# Redesigning a minibinder against a bacterial winged helix protein

The target was a bacterial LACTB2 winged helix domain-containing protein.

Target sequence: MVPSGHGEPIVDHVALIDDRIAKHERRKEKIYKLIAEQPRSGFELAQAIWGNVAVTQAFLTLSEVIGHADLLVNEGRVREAKDGEVVRYEATA

Starting binder sequence: NKIEKLIKLIEKIEKLRKKASKKIKSILKKAGGSNEEAVMIAAEKVTRRFFREVRRELKEFLKELEQ

Backbone model:
Amino acid sequence: MVPSGHGEPIVDHVALIDDRIAKHERRKEKIYKLIAEQPRSGFELAQAIWGNVAVTQAFLTLSEVIGHADLLVNEGRVREAKDGEVVRYEATA
Amino acid sequence: NKIEKLIKLIEKIEKLRKKASKKIKSILKKAGGSNEEAVMIAAEKVTRRFFREVRRELKEFLKELEQ
């Protein structure tokens, strides 16, 4: 059996999509781990991951963490807990 | 026709993204160093609304594909 490549990887649309999905999954799991450590709001998640950038790029960083956290809620791994005006995500188990 | 529907969906989502981004920029500008917790709560509410609106558009898109 002989590899088809000659030092240059074959890049196609399927491989690029698979790579992006894998990065999405890794980020989702990182966010889950932060939630499992303690209940966290979207802002607290963004700040834990990006520090000062969470403030200067608020919509971008909030979108990233809330998008993944909502997937975790849909999967039953996380739930929303409201404390006054603050919504925090917490692990279900 | 499915491609046309997908392009329209992408355009709608981009409009929602721009709307949310603009609101968050306004919130941060208005807050000029006053109450950071309340500012970030407001920004998070806008972001959460953005995702609710996107989910609604996705549901409508999927329904149209089933026709």

Every effect was inferred by comparing predicted interfaces, so structures and outcomes alike were computed, not measured.

## Trial 1: L28Q

The first swap, L28Q, replaced a leucine in binder helix 1 that only grazed the target's V55 and A58. Introducing it greatly increased the predicted affinity, and the variant became the incumbent, the best design so far and the basis for further swaps. Q28 formed a hydrogen bond to the backbone of target V55, while binder M40 gained contact with target A58. The amide probably satisfied an exposed backbone group, which leucine could not do.

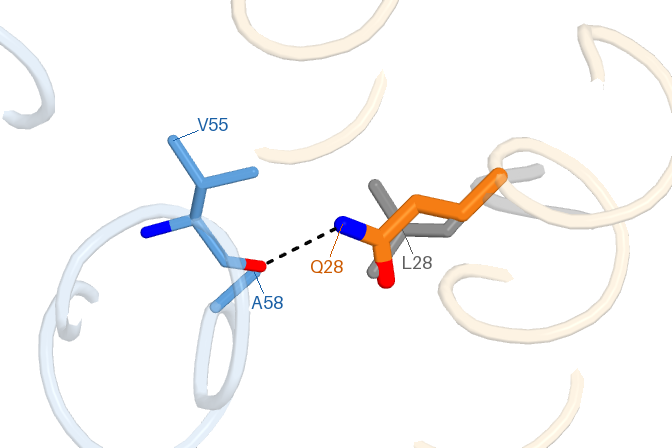
L28Q beside target V55 and A58, with the old side chain in gray, the new one in orange and target residues in blue. In every panel, a dashed line is a polar contact in that particular model; the text goes by what most predictions agree on, which may be fewer bonds.

## Trial 2: F51P

F51P removed a ring in binder helix 2 that lay against the target's S63, I66 and G67. Binding was expected to fall sharply, so the incumbent stayed. P51 made no lasting contact with the target, and the salt bridge between binder R55 and target D70 disappeared. Proline lacks a backbone amide hydrogen, so it may have distorted the helix as well as giving up the ring's broad packing surface.

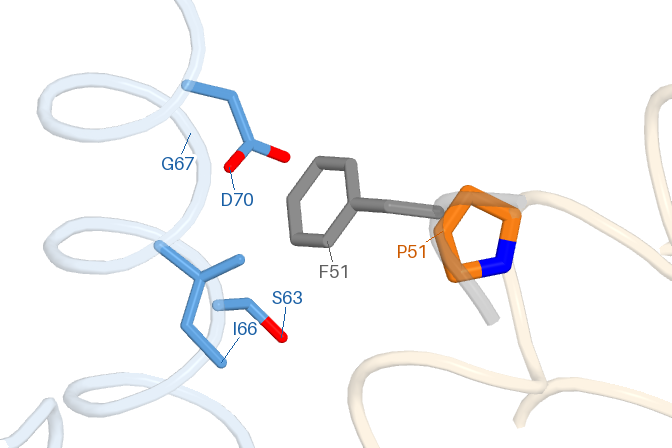
F51P with target S63, I66, G67 and D70.

## Trial 3: E36R and E44S

E36R and E44S both changed binder helix 2. E36 had only brushed target V55, whereas E44 lay against target S41, G42 and I66 and hydrogen-bonded to the backbone of G42 and F43. For predicted binding, the pair was harmful, and neither swap was kept.

R36 settled against target V55, but S44 lost the hydrogen bonds and scarcely reached target F43, L62 and I66. Serine was probably too short to stand in for glutamate, although the effects of the two swaps could not be separated.

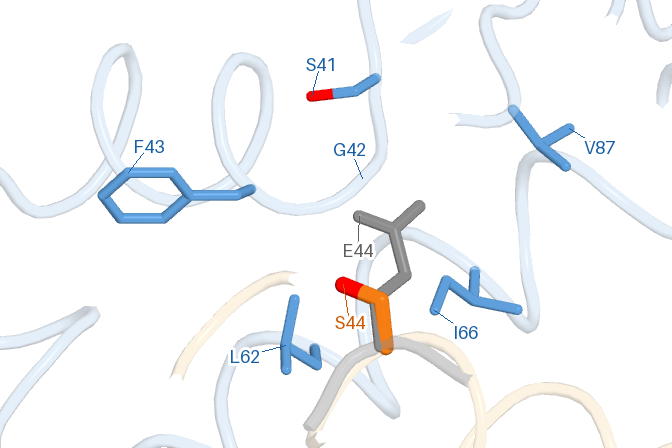
E44S with target S41, G42, F43, L62 and I66.

## Trial 4: S21E and Q28M

S21E and Q28M were made together in binder helix 1, where S21 touched target F59 and Q28 bonded to the backbone of target V55. The resulting complex was predicted to bind far less tightly than the incumbent, and both swaps were dropped.

E21 still touched F59, while M28 exchanged the hydrogen bond for nonpolar contact with target V55 and A58. Binder M40 and T47 lost touch with target A58 and S63, respectively. The missing bond was a plausible cause, but the new charge at position 21 could also have contributed.

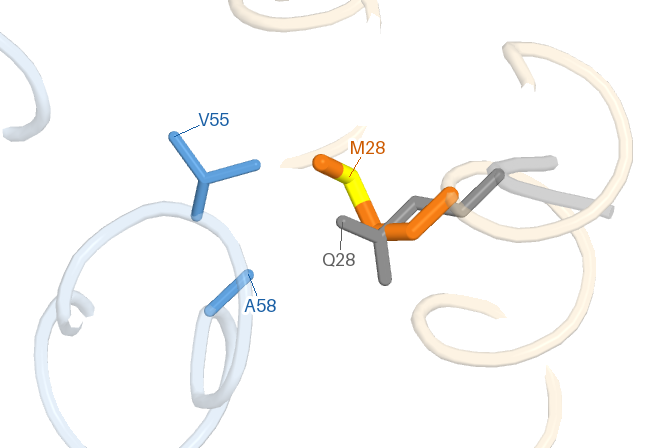
Q28M beside target V55 and A58.

## Trial 5: Q28W

Q28W put a large aromatic side chain in place of the binder glutamine that bonded to target V55. Per the model, it probably impaired recognition severely, and the incumbent stood. W28 rested on V55 without bonding to its backbone, and binder R48 lost contact with target I66. Extra surface apparently could not replace a well-placed polar group.

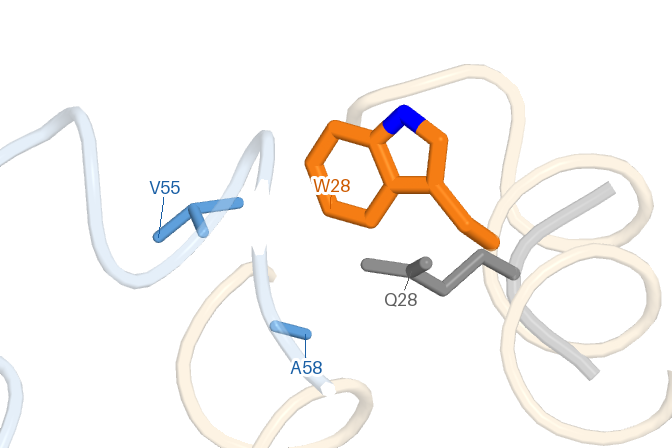
Q28W beside target V55 and A58.

## Trial 6: Q28W and E44F

This trial combined Q28W with E44F, replacing the binder residues that bonded to the target backbone at V55 and at G42 and F43. Once both swaps were made, the binder was predicted to grip far more loosely than the incumbent, and the variant was set aside.

W28 again lay on V55, and F44 spread across target G42, L62, I66, V87 and Y89, but neither kept the backbone bonds. Binder R48 also lost its contact with V87 and its hydrogen bond to Y89, perhaps crowded out by the new ring. Because Q28W alone had already been very costly, the share due to E44F remained unclear.

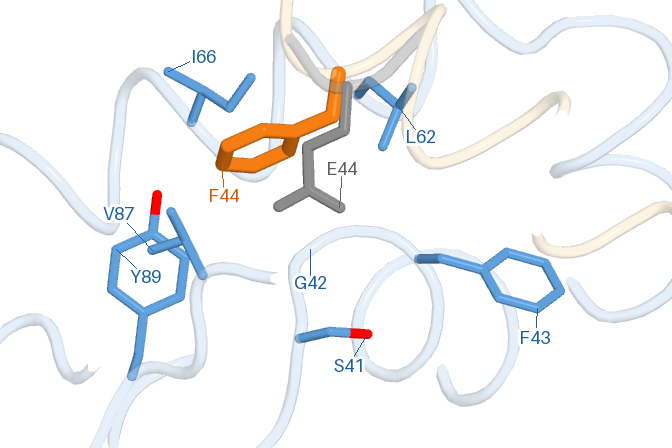
E44F with target G42, F43, L62, I66, V87 and Y89.

## Trial 7: S34L and T47V

S34L changed a binder loop residue with no persistent target contact, and T47V changed a helix 2 residue nestled among the target's F59, L62, S63 and I66. Introducing the pair increased the predicted affinity, and both swaps joined Q28 in the new incumbent.

L34 remained off the interface, V47 kept the same neighbors, and binder E44 gained contact with target L62. Valine resembles threonine in shape but has a methyl in place of the hydroxyl, which may have suited this largely nonpolar patch. Neither swap was tried alone, however, and an indirect effect of the loop remained possible.

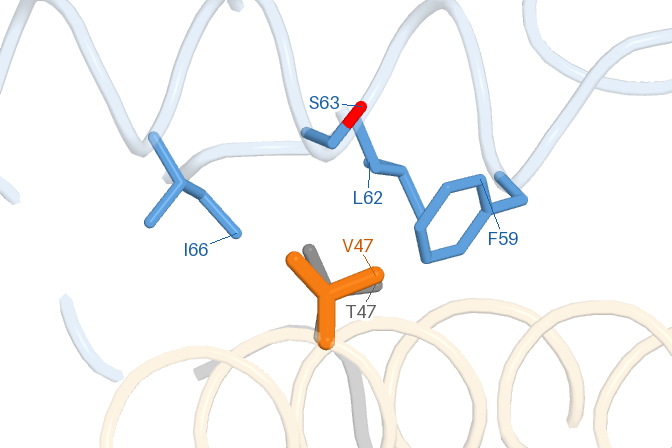
T47V among target F59, L62, S63 and I66.

## Trial 8: E44L

E44L replaced the binder glutamate that bonded to the backbone of target G42 and F43 and lay against G42 and L62. The model expected binding to fall steeply, and E44 was retained.

L44 touched target G42, F43, L62 and I66 but could not make the hydrogen bonds. Binder V47 also lost contact with target F59, as did binder R48 with target I66. This swap isolated position 44 and suggested that a carboxylate accepting bonds from backbone amides mattered more there than hydrophobic packing.

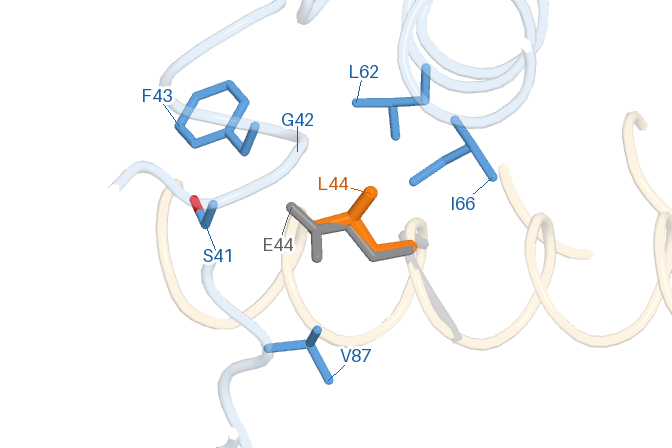
E44L with target G42, F43, L62 and I66.

## Trial 9: R55Y

R55Y replaced an arginine in binder helix 2 that by now made only marginal contact with target D70. For computed binding, the swap was essentially inconsequential, and the incumbent stayed. Y55 found no stable partner, and binder M40 lost contact with target A58. Position 55 probably contributed little, as is common for charge pairs at an interface's edge.

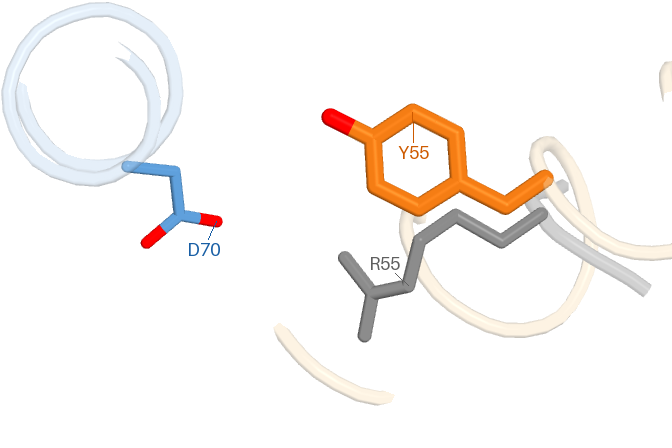
R55Y with target D70.

## Trial 10: S21Q

S21Q lengthened the small residue in binder helix 1 that leaned on target F59. The variant complex was predicted to bind about as tightly as the incumbent, so the swap was not adopted. Q21 touched the same ring and gained no new partner, which suggested room for a longer neutral side chain but no reward for it.

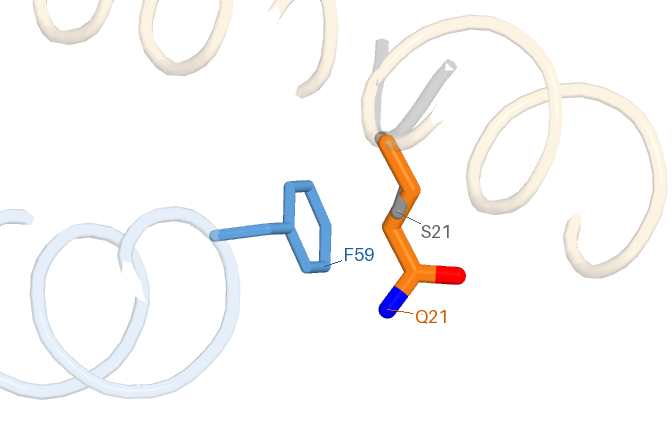
S21Q beside target F59.

## Trial 11: S21N and E44H

S21N and E44H altered the binder serine next to target F59 and the glutamate bonded to the backbone of target G42 and F43. Per the model, the pair probably impaired recognition, and it was discarded.

N21 stayed on F59, while H44 gave up the backbone bonds and lay against target I66, V87 and Y89. Binder R48 lost its hold on those same residues, although binder E36 gained contact with target F43. Since position 21 had tolerated glutamine, histidine was the likelier cause, perhaps intruding on R48 as phenylalanine had seemed to.

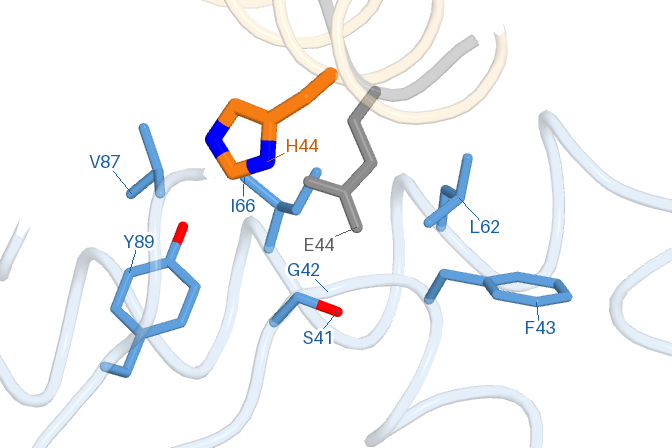
E44H with target G42, F43, I66, V87 and Y89.

## Trial 12: R17L and I24V

R17L and I24V shortened two residues of binder helix 1 that both rested on target F59. With these swaps made, the binder was expected to grip much more loosely than the incumbent, and neither was carried forward.

L17 and V24 both still touched F59. Binder M40 gained contact with target V55, and binder E44 lost contact with target L62. These modest shifts did not explain so large a drop or show which swap was responsible.

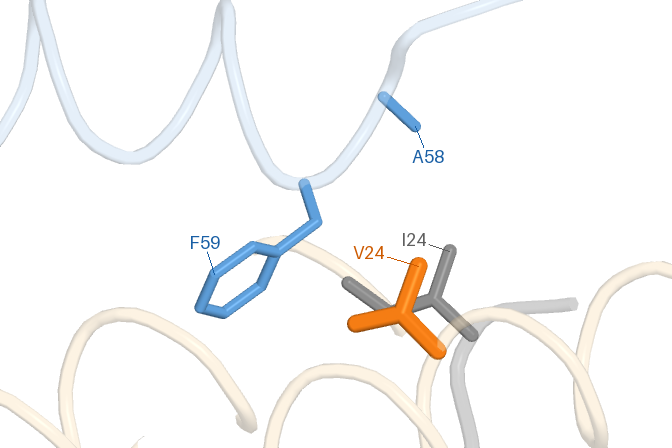
I24V beside target A58 and F59.

## Trial 13: R48L

R48L replaced an arginine in binder helix 2 that lay along target I66 and V87, formed a salt bridge with target E80 and hydrogen-bonded to target Y89. Introducing it greatly decreased the predicted affinity, so R48 stayed. L48 preserved the contacts with I66 and V87 but lost the polar ones. Leucine seemed able to mimic arginine's hydrocarbon stem, which pointed to the charged tip as the important loss.

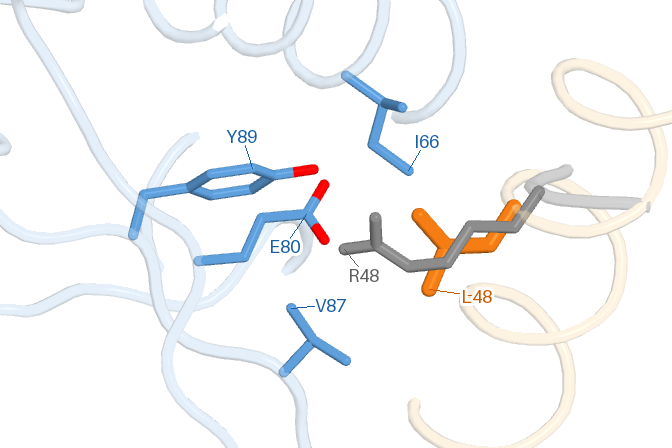
R48L with target I66, E80, V87 and Y89.

## Trial 14: I41T

I41T placed a smaller, polar residue in binder helix 2, where isoleucine had touched the target's E85 and V86. Binding was expected to rise, and the variant became the incumbent. T41 kept contact only with E85, while binder E36 came to rest on target F43. Threonine may have been a better neighbor for the charged loop residue E85, though no new hydrogen bond appeared to support that reading.

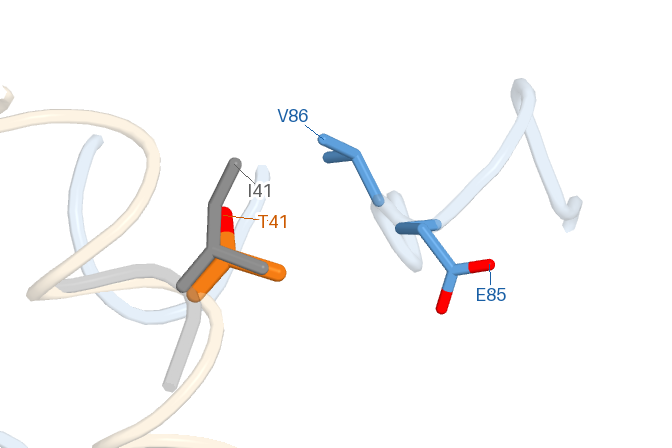
I41T beside target E85 and V86.

## Trial 15: Q28V

Q28V substituted a short, branched side chain for the binder glutamine bonded to the backbone of target V55. The modelled complex bound far less tightly than the incumbent, and the swap was rejected. V28 touched V55 without a hydrogen bond, and no other contacts changed. Loss of that bond was the simplest explanation, although valine's low helix propensity may have added to the cost.

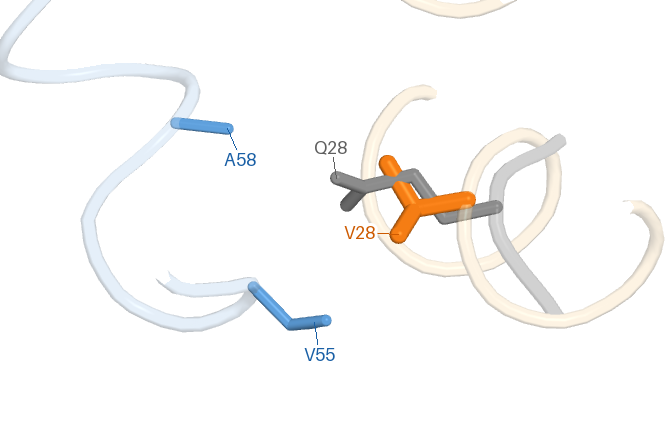
Q28V beside target V55 and A58.

## Trial 16: Q28M

Q28M, now made alone, replaced the same V55-bonded glutamine with a flexible nonpolar residue of similar size. According to the model, it probably impaired recognition greatly, and the incumbent stood.

M28 lay against target V55 without the bond. Binder S21 and V47 lost contact with target F59, and the binder's own E37 and E44 brought their negative charges close together. Leucine, tryptophan, valine and methionine had all fallen well short of glutamine, implying that position 28 depended on hydrogen bonding more than on size.

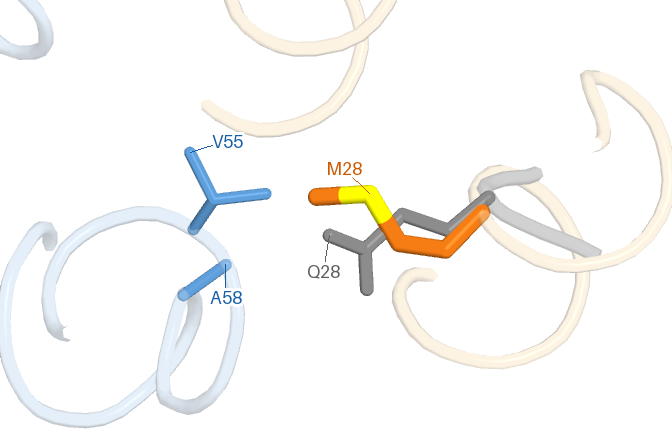
Q28M with target V55 and A58.

## The final design and what the target favored

The best design was the incumbent from trial 14, carrying L28Q, S34L, I41T and T47V. It was predicted to bind far better than the starting binder, and its interface was modelled with confidence.

Final binder sequence: NKIEKLIKLIEKIEKLRKKASKKIKSIQKKAGGLNEEAVMTAAEKVVRRFFREVRRELKEFLKELEQ

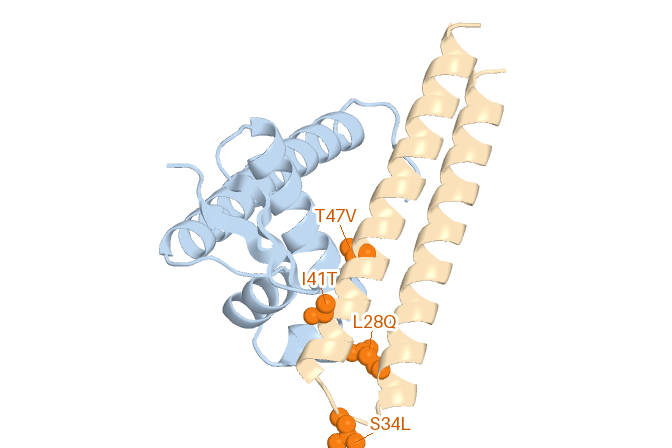
The whole final complex, with the target in pale blue, the binder in pale orange and side chains that differ from the start as orange spheres.

The predictions favored a binder that combined nonpolar packing with precisely placed polar groups. Binder V47 and F51 covered the target helix around S63 and I66, and binder M40 met target F43 and L62. The binder's R17, A20, S21, I24, V47 and F50 gathered around target F59. Threonine was preferred to isoleucine at binder position 41, where it joined the salt-bridging K45 beside target E85. Valine at 47 was supported only in combination with leucine at 34.

The clearest predicted preferences were polar: glutamine at binder position 28 for the backbone of target V55, glutamate at 44 for the backbone of target G42 and F43, and arginine at 48 for target Y89. That arginine's salt bridge to target E80 was absent from the final model. Glutamine at 21 and tyrosine at 55 were tolerated without benefit. The predictions argued against proline at 51, against shortening R17 and I24 together, and most consistently against trading the hydrogen bonds at 28, 44 or 48 for hydrophobic contact.